Changing a nanobody against an archaeal peroxiredoxin

Target, a thioredoxin-dependent peroxiredoxin from Archaea: MGELVDGSVFKNGWTIIFFYPKASSPGCTIQACEFRDLSEDLSNVGAQIFGVSSDKKHHQLRFKEERGLDFSLLSDSKNELQKALGMKKSLGLLPGRVTFIVDSNGIIKDVFNSQLRFKQHAKRALNKLKQQ

Starting nanobody (VHH), the binder: QVQLQESGGGLVQPGGSLRLSCAASGSTSGIKETGWYRQAPGKQRELVAAIDNNDDTVYADSVKGRFTISRDNAKNTVYLQMNSLKPEDTAVYYCTALLEGDVNAYWGQGTQVTVSS

A model of the two together, with the target as the first chain:
Amino acid sequence: MGELVDGSVFKNGWTIIFFYPKASSPGCTIQACEFRDLSEDLSNVGAQIFGVSSDKKHHQLRFKEERGLDFSLLSDSKNELQKALGMKKSLGLLPGRVTFIVDSNGIIKDVFNSQLRFKQHAKRALNKLKQQ
Amino acid sequence: QVQLQESGGGLVQPGGSLRLSCAASGSTSGIKETGWYRQAPGKQRELVAAIDNNDDTVYADSVKGRFTISRDNAKNTVYLQMNSLKPEDTAVYYCTALLEGDVNAYWGQGTQVTVSS
């Protein structure tokens, strides 16, 4: 978490940060599994993946294990990462479904905000990075 | 710069119906998804329904079969038809809009819906 907030992790290439409302829910499962299914392709274009929600760490670990996710899931219960990325609190209720693509200089190159398009978060990220 | 104005809230008896409207004004051409959230006293704000530019929709499980979201592009307006209302539907209902590339949604001021005998 701290490396994402201070930006030190971005020096490693492309960084995909996807926010999801609730671990293990049907929509979040579809979203996370699409990132898993595309994770080798994303790694081949130089991207690392972080999933973020306000869930407690043990819920996220269970979600990761149950679905075989091969990337980090991070708990942002204190909204530090949301604040660093310019996401506004909405009564502390809405980690929206938003995906960021960040370059090696820490510059946001794409933002995809959609509650409906669960799989498009991963697909859009791959398509954007293949065009680089 | 998008402004959202909700209307159609009010007091209704259980089993009744209400239709909420959300009129969007300003720079509306970039809106990709519009939705409704609600917040009951002491509860977290929750998604009720959303609709995108392809008319694809999502609903919270608690409202499926009772609520319908729709839109009228000519009026830049999104509707929430609420049927078979229950006391647990009592909340402030907020309209939201998501624009391409934005991190944060735009929010209306909210409209009160009260379902009570």

The target site combines strand residues (Val98, Phe100 and Val111 to Ser114), loop residues between Gly86 and Leu94, and the Gln115 to Arg117 loop leading to helical Phe118. Numbering is sequential along each chain, without an antibody scheme. All structures are computed, and every statement about binding is a prediction from a modeled interface, not a measurement.

Trial 1 changes leucine 99 to valine and valine 103 to proline in the binder's CDR3. The design ranks better than the start and becomes the reference, the best so far, on which subsequent changes are made and judged. Position 99 has no stable contact either way. Pro103 loses valine's contact with target Met87 but still rests on target Phe100 and Val111 and keeps a backbone hydrogen bond to target Asn113. Its ring may steady the loop, though neither change is tested alone.

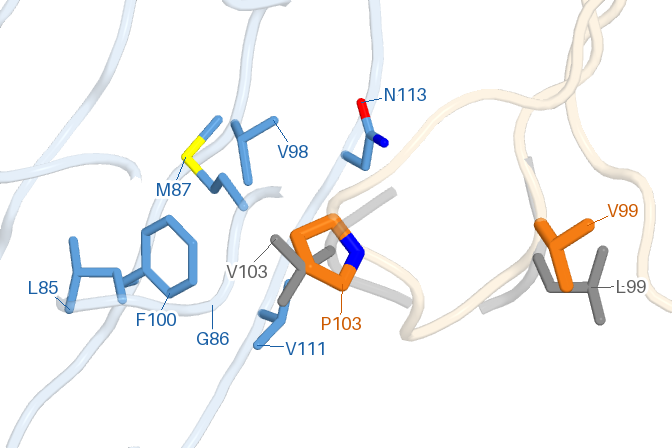
Valine 103 to proline and leucine 99 to valine, with old side chains gray, new ones orange and target residues, including Phe100, Val111 and Asn113, blue. These views use one predicted model apiece and draw its polar contacts as dashes; the text follows the consensus of the predictions, so the two can differ.

Trial 2 changes glutamate 33 to methionine in CDR1 and proline 103 to tyrosine, and is predicted to bind far more weakly. The variant cannot be placed reliably. Methionine cannot reproduce Glu33's hydrogen bonds to target Ser114 and the backbone of target Gln115 and Leu116, and tyrosine may be too bulky for proline's place. Either could be responsible.

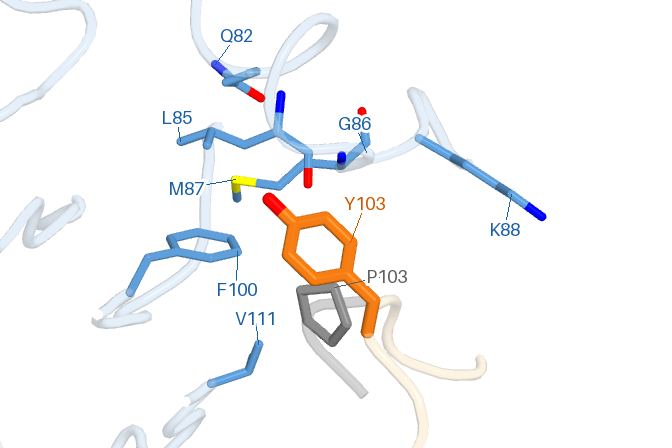
Proline 103 to tyrosine, laid onto the earlier pose near target Met87, Phe100 and Val111.

Trial 3, glutamate 100 to proline in CDR3, is expected to enhance affinity and is kept. A salt bridge to target Arg124 gives way to packing against target Phe112 and a hydrogen bond between the backbones of binder Pro100 and target Asn113. Close fit to the strand apparently outweighs charge pairing, even though binder Asp56 also loses its salt bridge to target Arg117, and binder Asn104 its contact with target Met87.

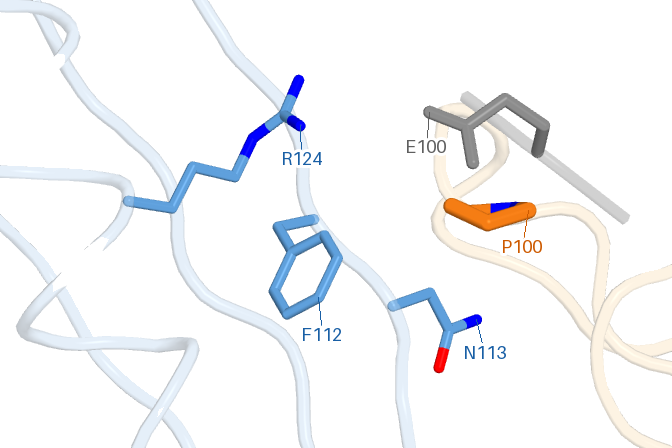
Glutamate 100 to proline, with target Phe112, Asn113 and Arg124.

Trial 4 changes asparagine 54 to arginine and valine 58 to leucine in CDR2, giving a better predicted binder and a new reference. Asn54 only grazes target Arg117, whereas Arg54 lies against it despite their shared positive charge. Leu58, like valine, contacts target Leu116. Its longer hydrophobic side chain may fit there more snugly, but the two contributions are not separated.

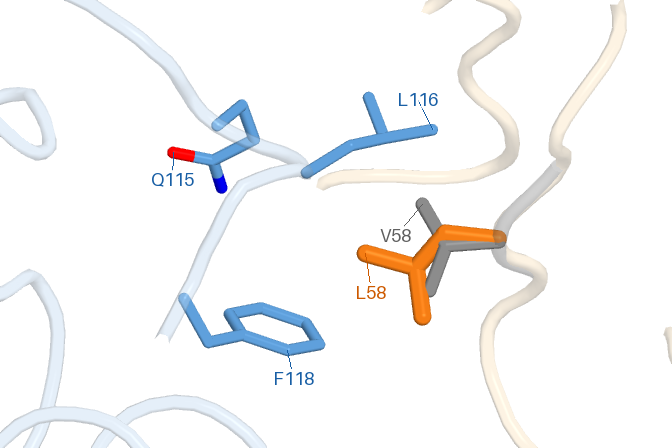
Valine 58 to leucine, with target Gln115, Leu116 and Phe118.

Trial 5 changes aspartate 52 to phenylalanine in CDR2 and leucine 98 to alanine in CDR3, and ranks far worse. No dependable pose emerges. In the reference, Asp52 forms a salt bridge with target Arg117, and Leu98 lies across target Asn113, Ser114 and Gln115. Losing the charge, the packing or both is a plausible cause.

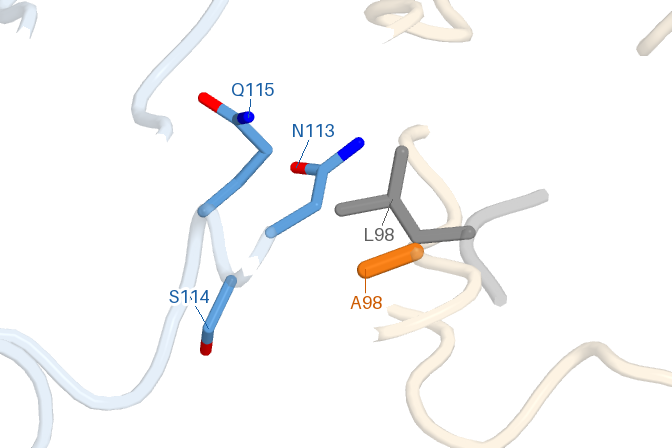
Leucine 98 to alanine, with target Asn113, Ser114 and Gln115.

Trial 6 changes proline 100 to leucine and asparagine 104 to histidine in CDR3. By the model, this design is less likely to bind. Leu100 holds neither of proline's strand contacts. His104 leans on target Leu91, giving up asparagine's hydrogen bonds to the backbone of target Gly86 and Lys88. The binder shifts: its Lys32 gains a hydrogen bond to target Asn113, but its Asp102 loses one, and its Leu47 and Pro103 leave target Gln115 and Phe100, respectively.

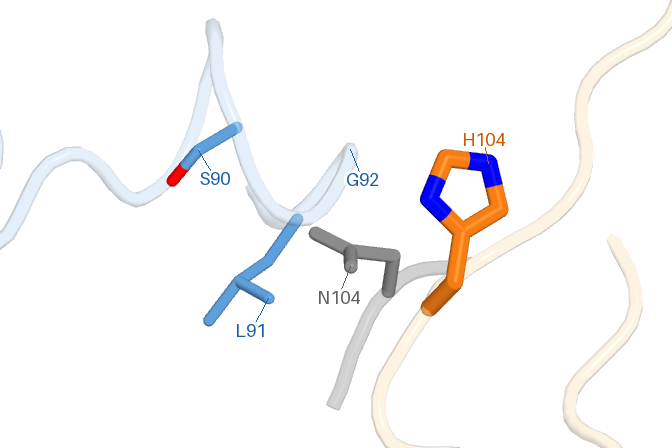
Asparagine 104 to histidine, with the old binder laid onto the new pose near target Ser90, Leu91 and Gly92.

Trial 7, arginine 54 to lysine with proline 103 to histidine, is expected to reduce affinity sharply. Lys54 keeps a positive charge near target Arg117 without arginine's packing. His103 contacts target Met87, Phe100 and Val111 and hydrogen-bonds to the backbone of target Gly86, but the bond to target Asn113 disappears. The added contacts may be poor compensation for that anchor.

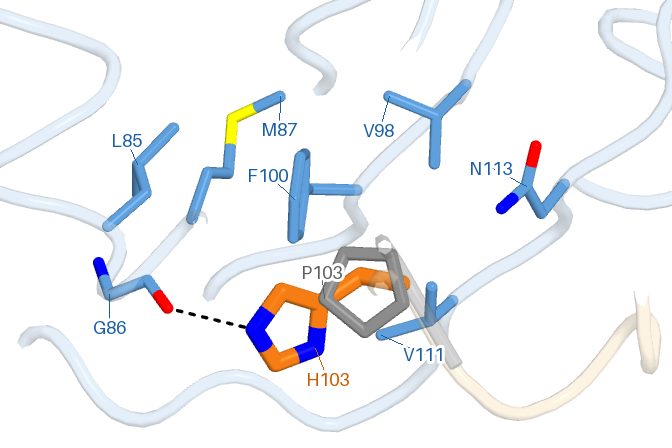
Proline 103 to histidine, with target Gly86, Met87, Phe100, Val111 and Asn113.

Trial 8 changes only proline 103 to glycine and yields a far poorer predicted binder, whose placement is uncertain. Glycine offers no side chain to target Phe100 and Val111 and frees a backbone that proline restrains. Position 103 thus matters by itself, probably through packing, rigidity or both.

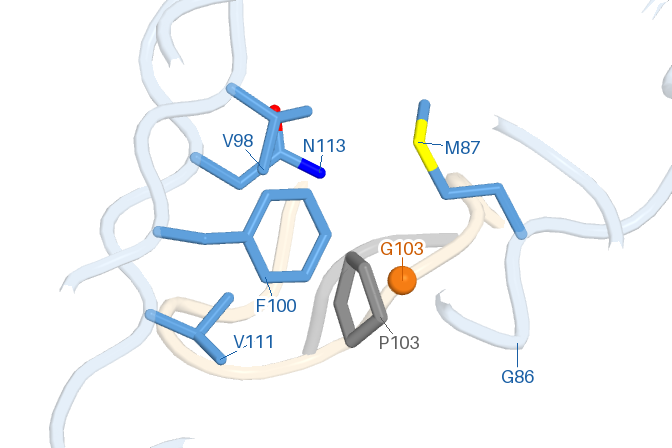
Proline 103 to glycine, laid onto the earlier pose near target Phe100, Val111 and Asn113.

Trial 9 changes leucine 98 to valine and proline 103 to glutamate. It ranks far worse, and the model finds no convincing arrangement. Glutamate would bring a charge to the hydrophobic patch that proline covers, while the shorter valine may not span target Asn113 to Gln115 as leucine does.

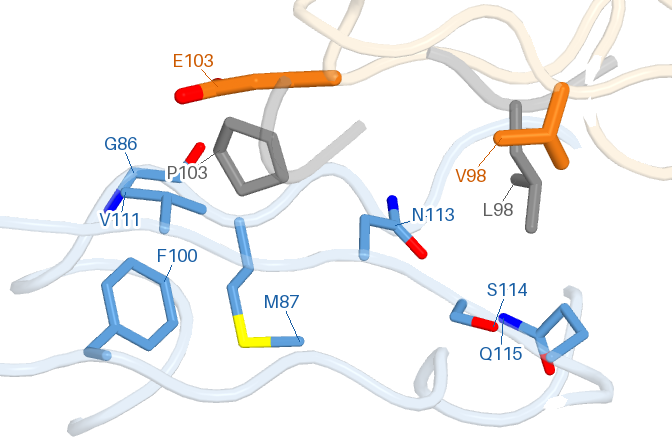
Proline 103 to glutamate and leucine 98 to valine, with target Phe100, Val111 and Asn113 to Gln115.

Trial 10 changes threonine 34 to methionine in CDR1 and glycine 101 to alanine in CDR3. The design is predicted to bind more tightly and replaces the reference from trial 4. Before and after, position 34 has no lasting target contact and position 101 only brushes target Val111. The contacts do not explain the gain; an effect on loop shape is possible.

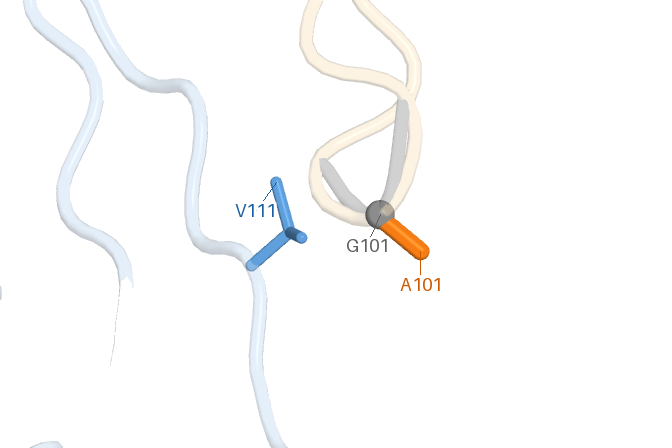
Glycine 101 to alanine, with target Val111.

Trial 11 changes alanine 50 to leucine and aspartate 56 to glycine in CDR2, and ranks about the same, so the reference stays. Leu50 keeps alanine's contact with target Leu116 and reaches target Gln115, while position 56 remains peripheral. Binder Leu98 trades target Asn113 for Gln115, so gains and losses may cancel.

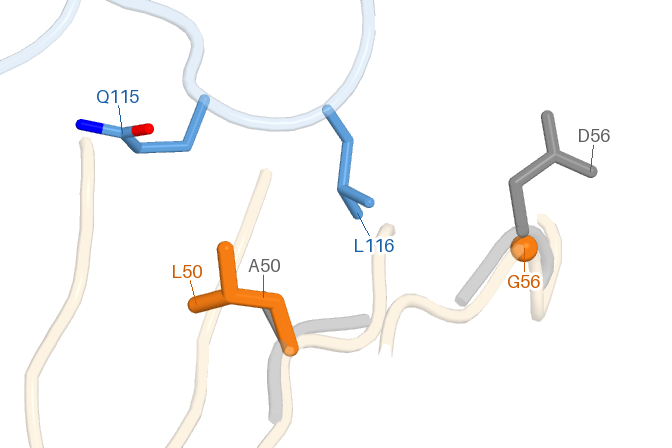
Alanine 50 to leucine and aspartate 56 to glycine, with target Gln115 and Leu116.

Trial 12, alanine 50 to leucine alone, leaves predicted affinity essentially unchanged and is not kept. Binder Leu50 and Leu98 both gain contact with target Gln115, so extra packing there seems to add little. Comparison with trial 11 suggests that binder Asp56 also matters little at this stage.

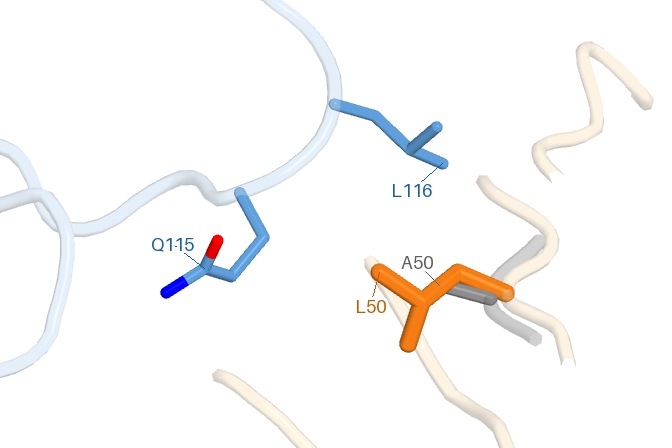
Alanine 50 to leucine, with target Gln115 and Leu116.

Trial 13 changes valine 99 to tyrosine and asparagine 104 to tyrosine, making a poorer predicted binder. Position 99 hardly reaches target Asn113 either way. Tyr104 lies against target Met87, Lys89 and Leu91 but lacks asparagine's hydrogen bonds to the loop backbone. Elsewhere, binder Tyr37 gains a hydrogen bond to target Gln115 and binder Leu98 leaves target Ser114. As in trial 6, a small amide seems to suit this loop better than a ring.

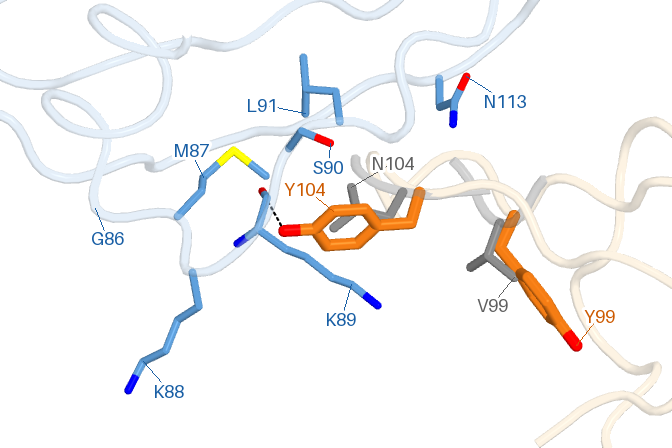
Asparagine 104 to tyrosine and valine 99 to tyrosine, with target Gly86 to Leu91 and Asn113.

Trial 14 changes leucine 98 to asparagine and proline 100 to glutamate, and the model finds binding far less likely. Asn98 retains contact with target Asn113 but not Ser114. Glu100 loses proline's hold on target Phe112 and Asn113 without recovering the earlier salt bridge. This agrees with trial 3, though position 98 may share the cost.

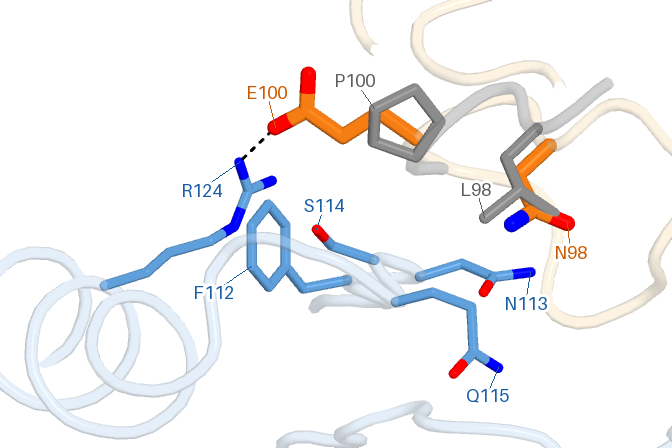
Leucine 98 to asparagine and proline 100 to glutamate, with target Phe112 to Gln115 and Arg124.

Trial 15, aspartate 102 to glutamate in CDR3, ranks about level with the reference, which stands. Both residues hydrogen-bond to target Asn113 through their backbone, which is probably why side-chain length makes little difference.

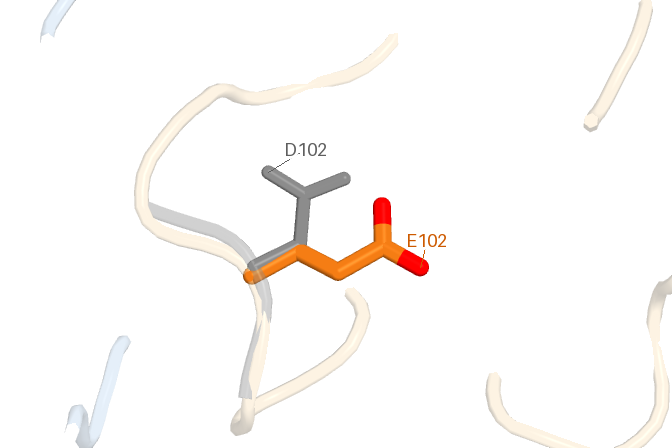
Aspartate 102 to glutamate, with no target residue near enough to draw.

Trial 16 changes asparagine 53 to threonine in CDR2, with little expected effect on affinity, and is not carried forward. Neither residue engages the target consistently, which fits a neutral exchange of small polar side chains.

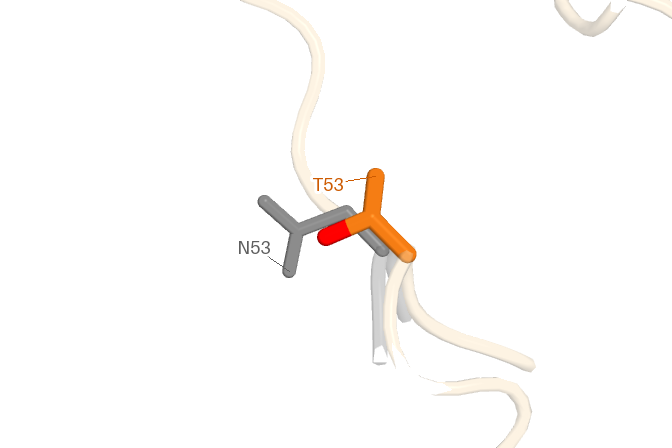
Asparagine 53 to threonine, with no target residue within drawing range.

The best design overall comes from trial 10 and ranks far better than the start, with a confidently predicted interface. It carries Met34, Arg54, Leu58, Val99, Pro100, Ala101 and Pro103.

Final sequence: QVQLQESGGGLVQPGGSLRLSCAASGSTSGIKEMGWYRQAPGKQRELVAAIDNRDDTLYADSVKGRFTISRDNAKNTVYLQMNSLKPEDTAVYYCTALVPADPNAYWGQGTQVTVSS

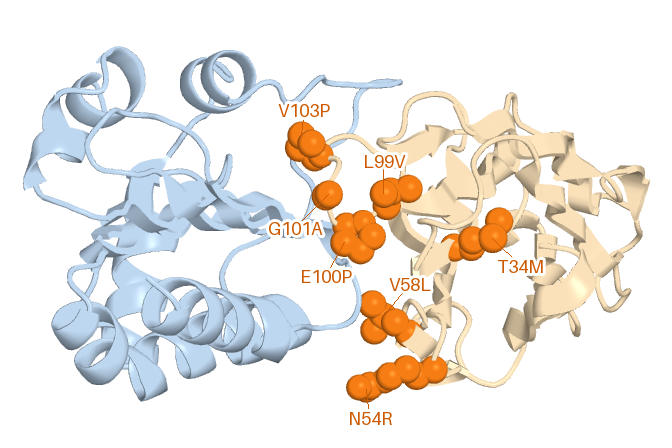
The whole final complex, target pale blue and binder pale orange, with side chains that differ from the start as orange spheres.

Against this target, the predictions favor a CDR3 fitted closely to the strand, with binder positions 100, 102 and 103 making backbone hydrogen bonds to target Asn113. Compact, nonpolar proline is preferred at 100, against target Phe112, and at 103, against target Phe100 and Val111. Paired changes suggest keeping binder Leu98 for packing and Asn104 for hydrogen bonds to the target's loop backbone. They also support, less directly, a hydrogen-bonding Glu33, a small acidic Asp52 and a hydrophobic Leu58 on the binder, all gathered around target Leu116.

The predictions disfavor glycine at binder position 103, and designs with aromatic or charged residues there, rings at 104, shorter side chains at 98, or leucine or glutamate at 100. Binder positions 50, 53, 56 and 102 tolerate the changes tried without improving. Overall, they favor preserving hydrogen bonds that involve the backbone over adding side-chain contacts.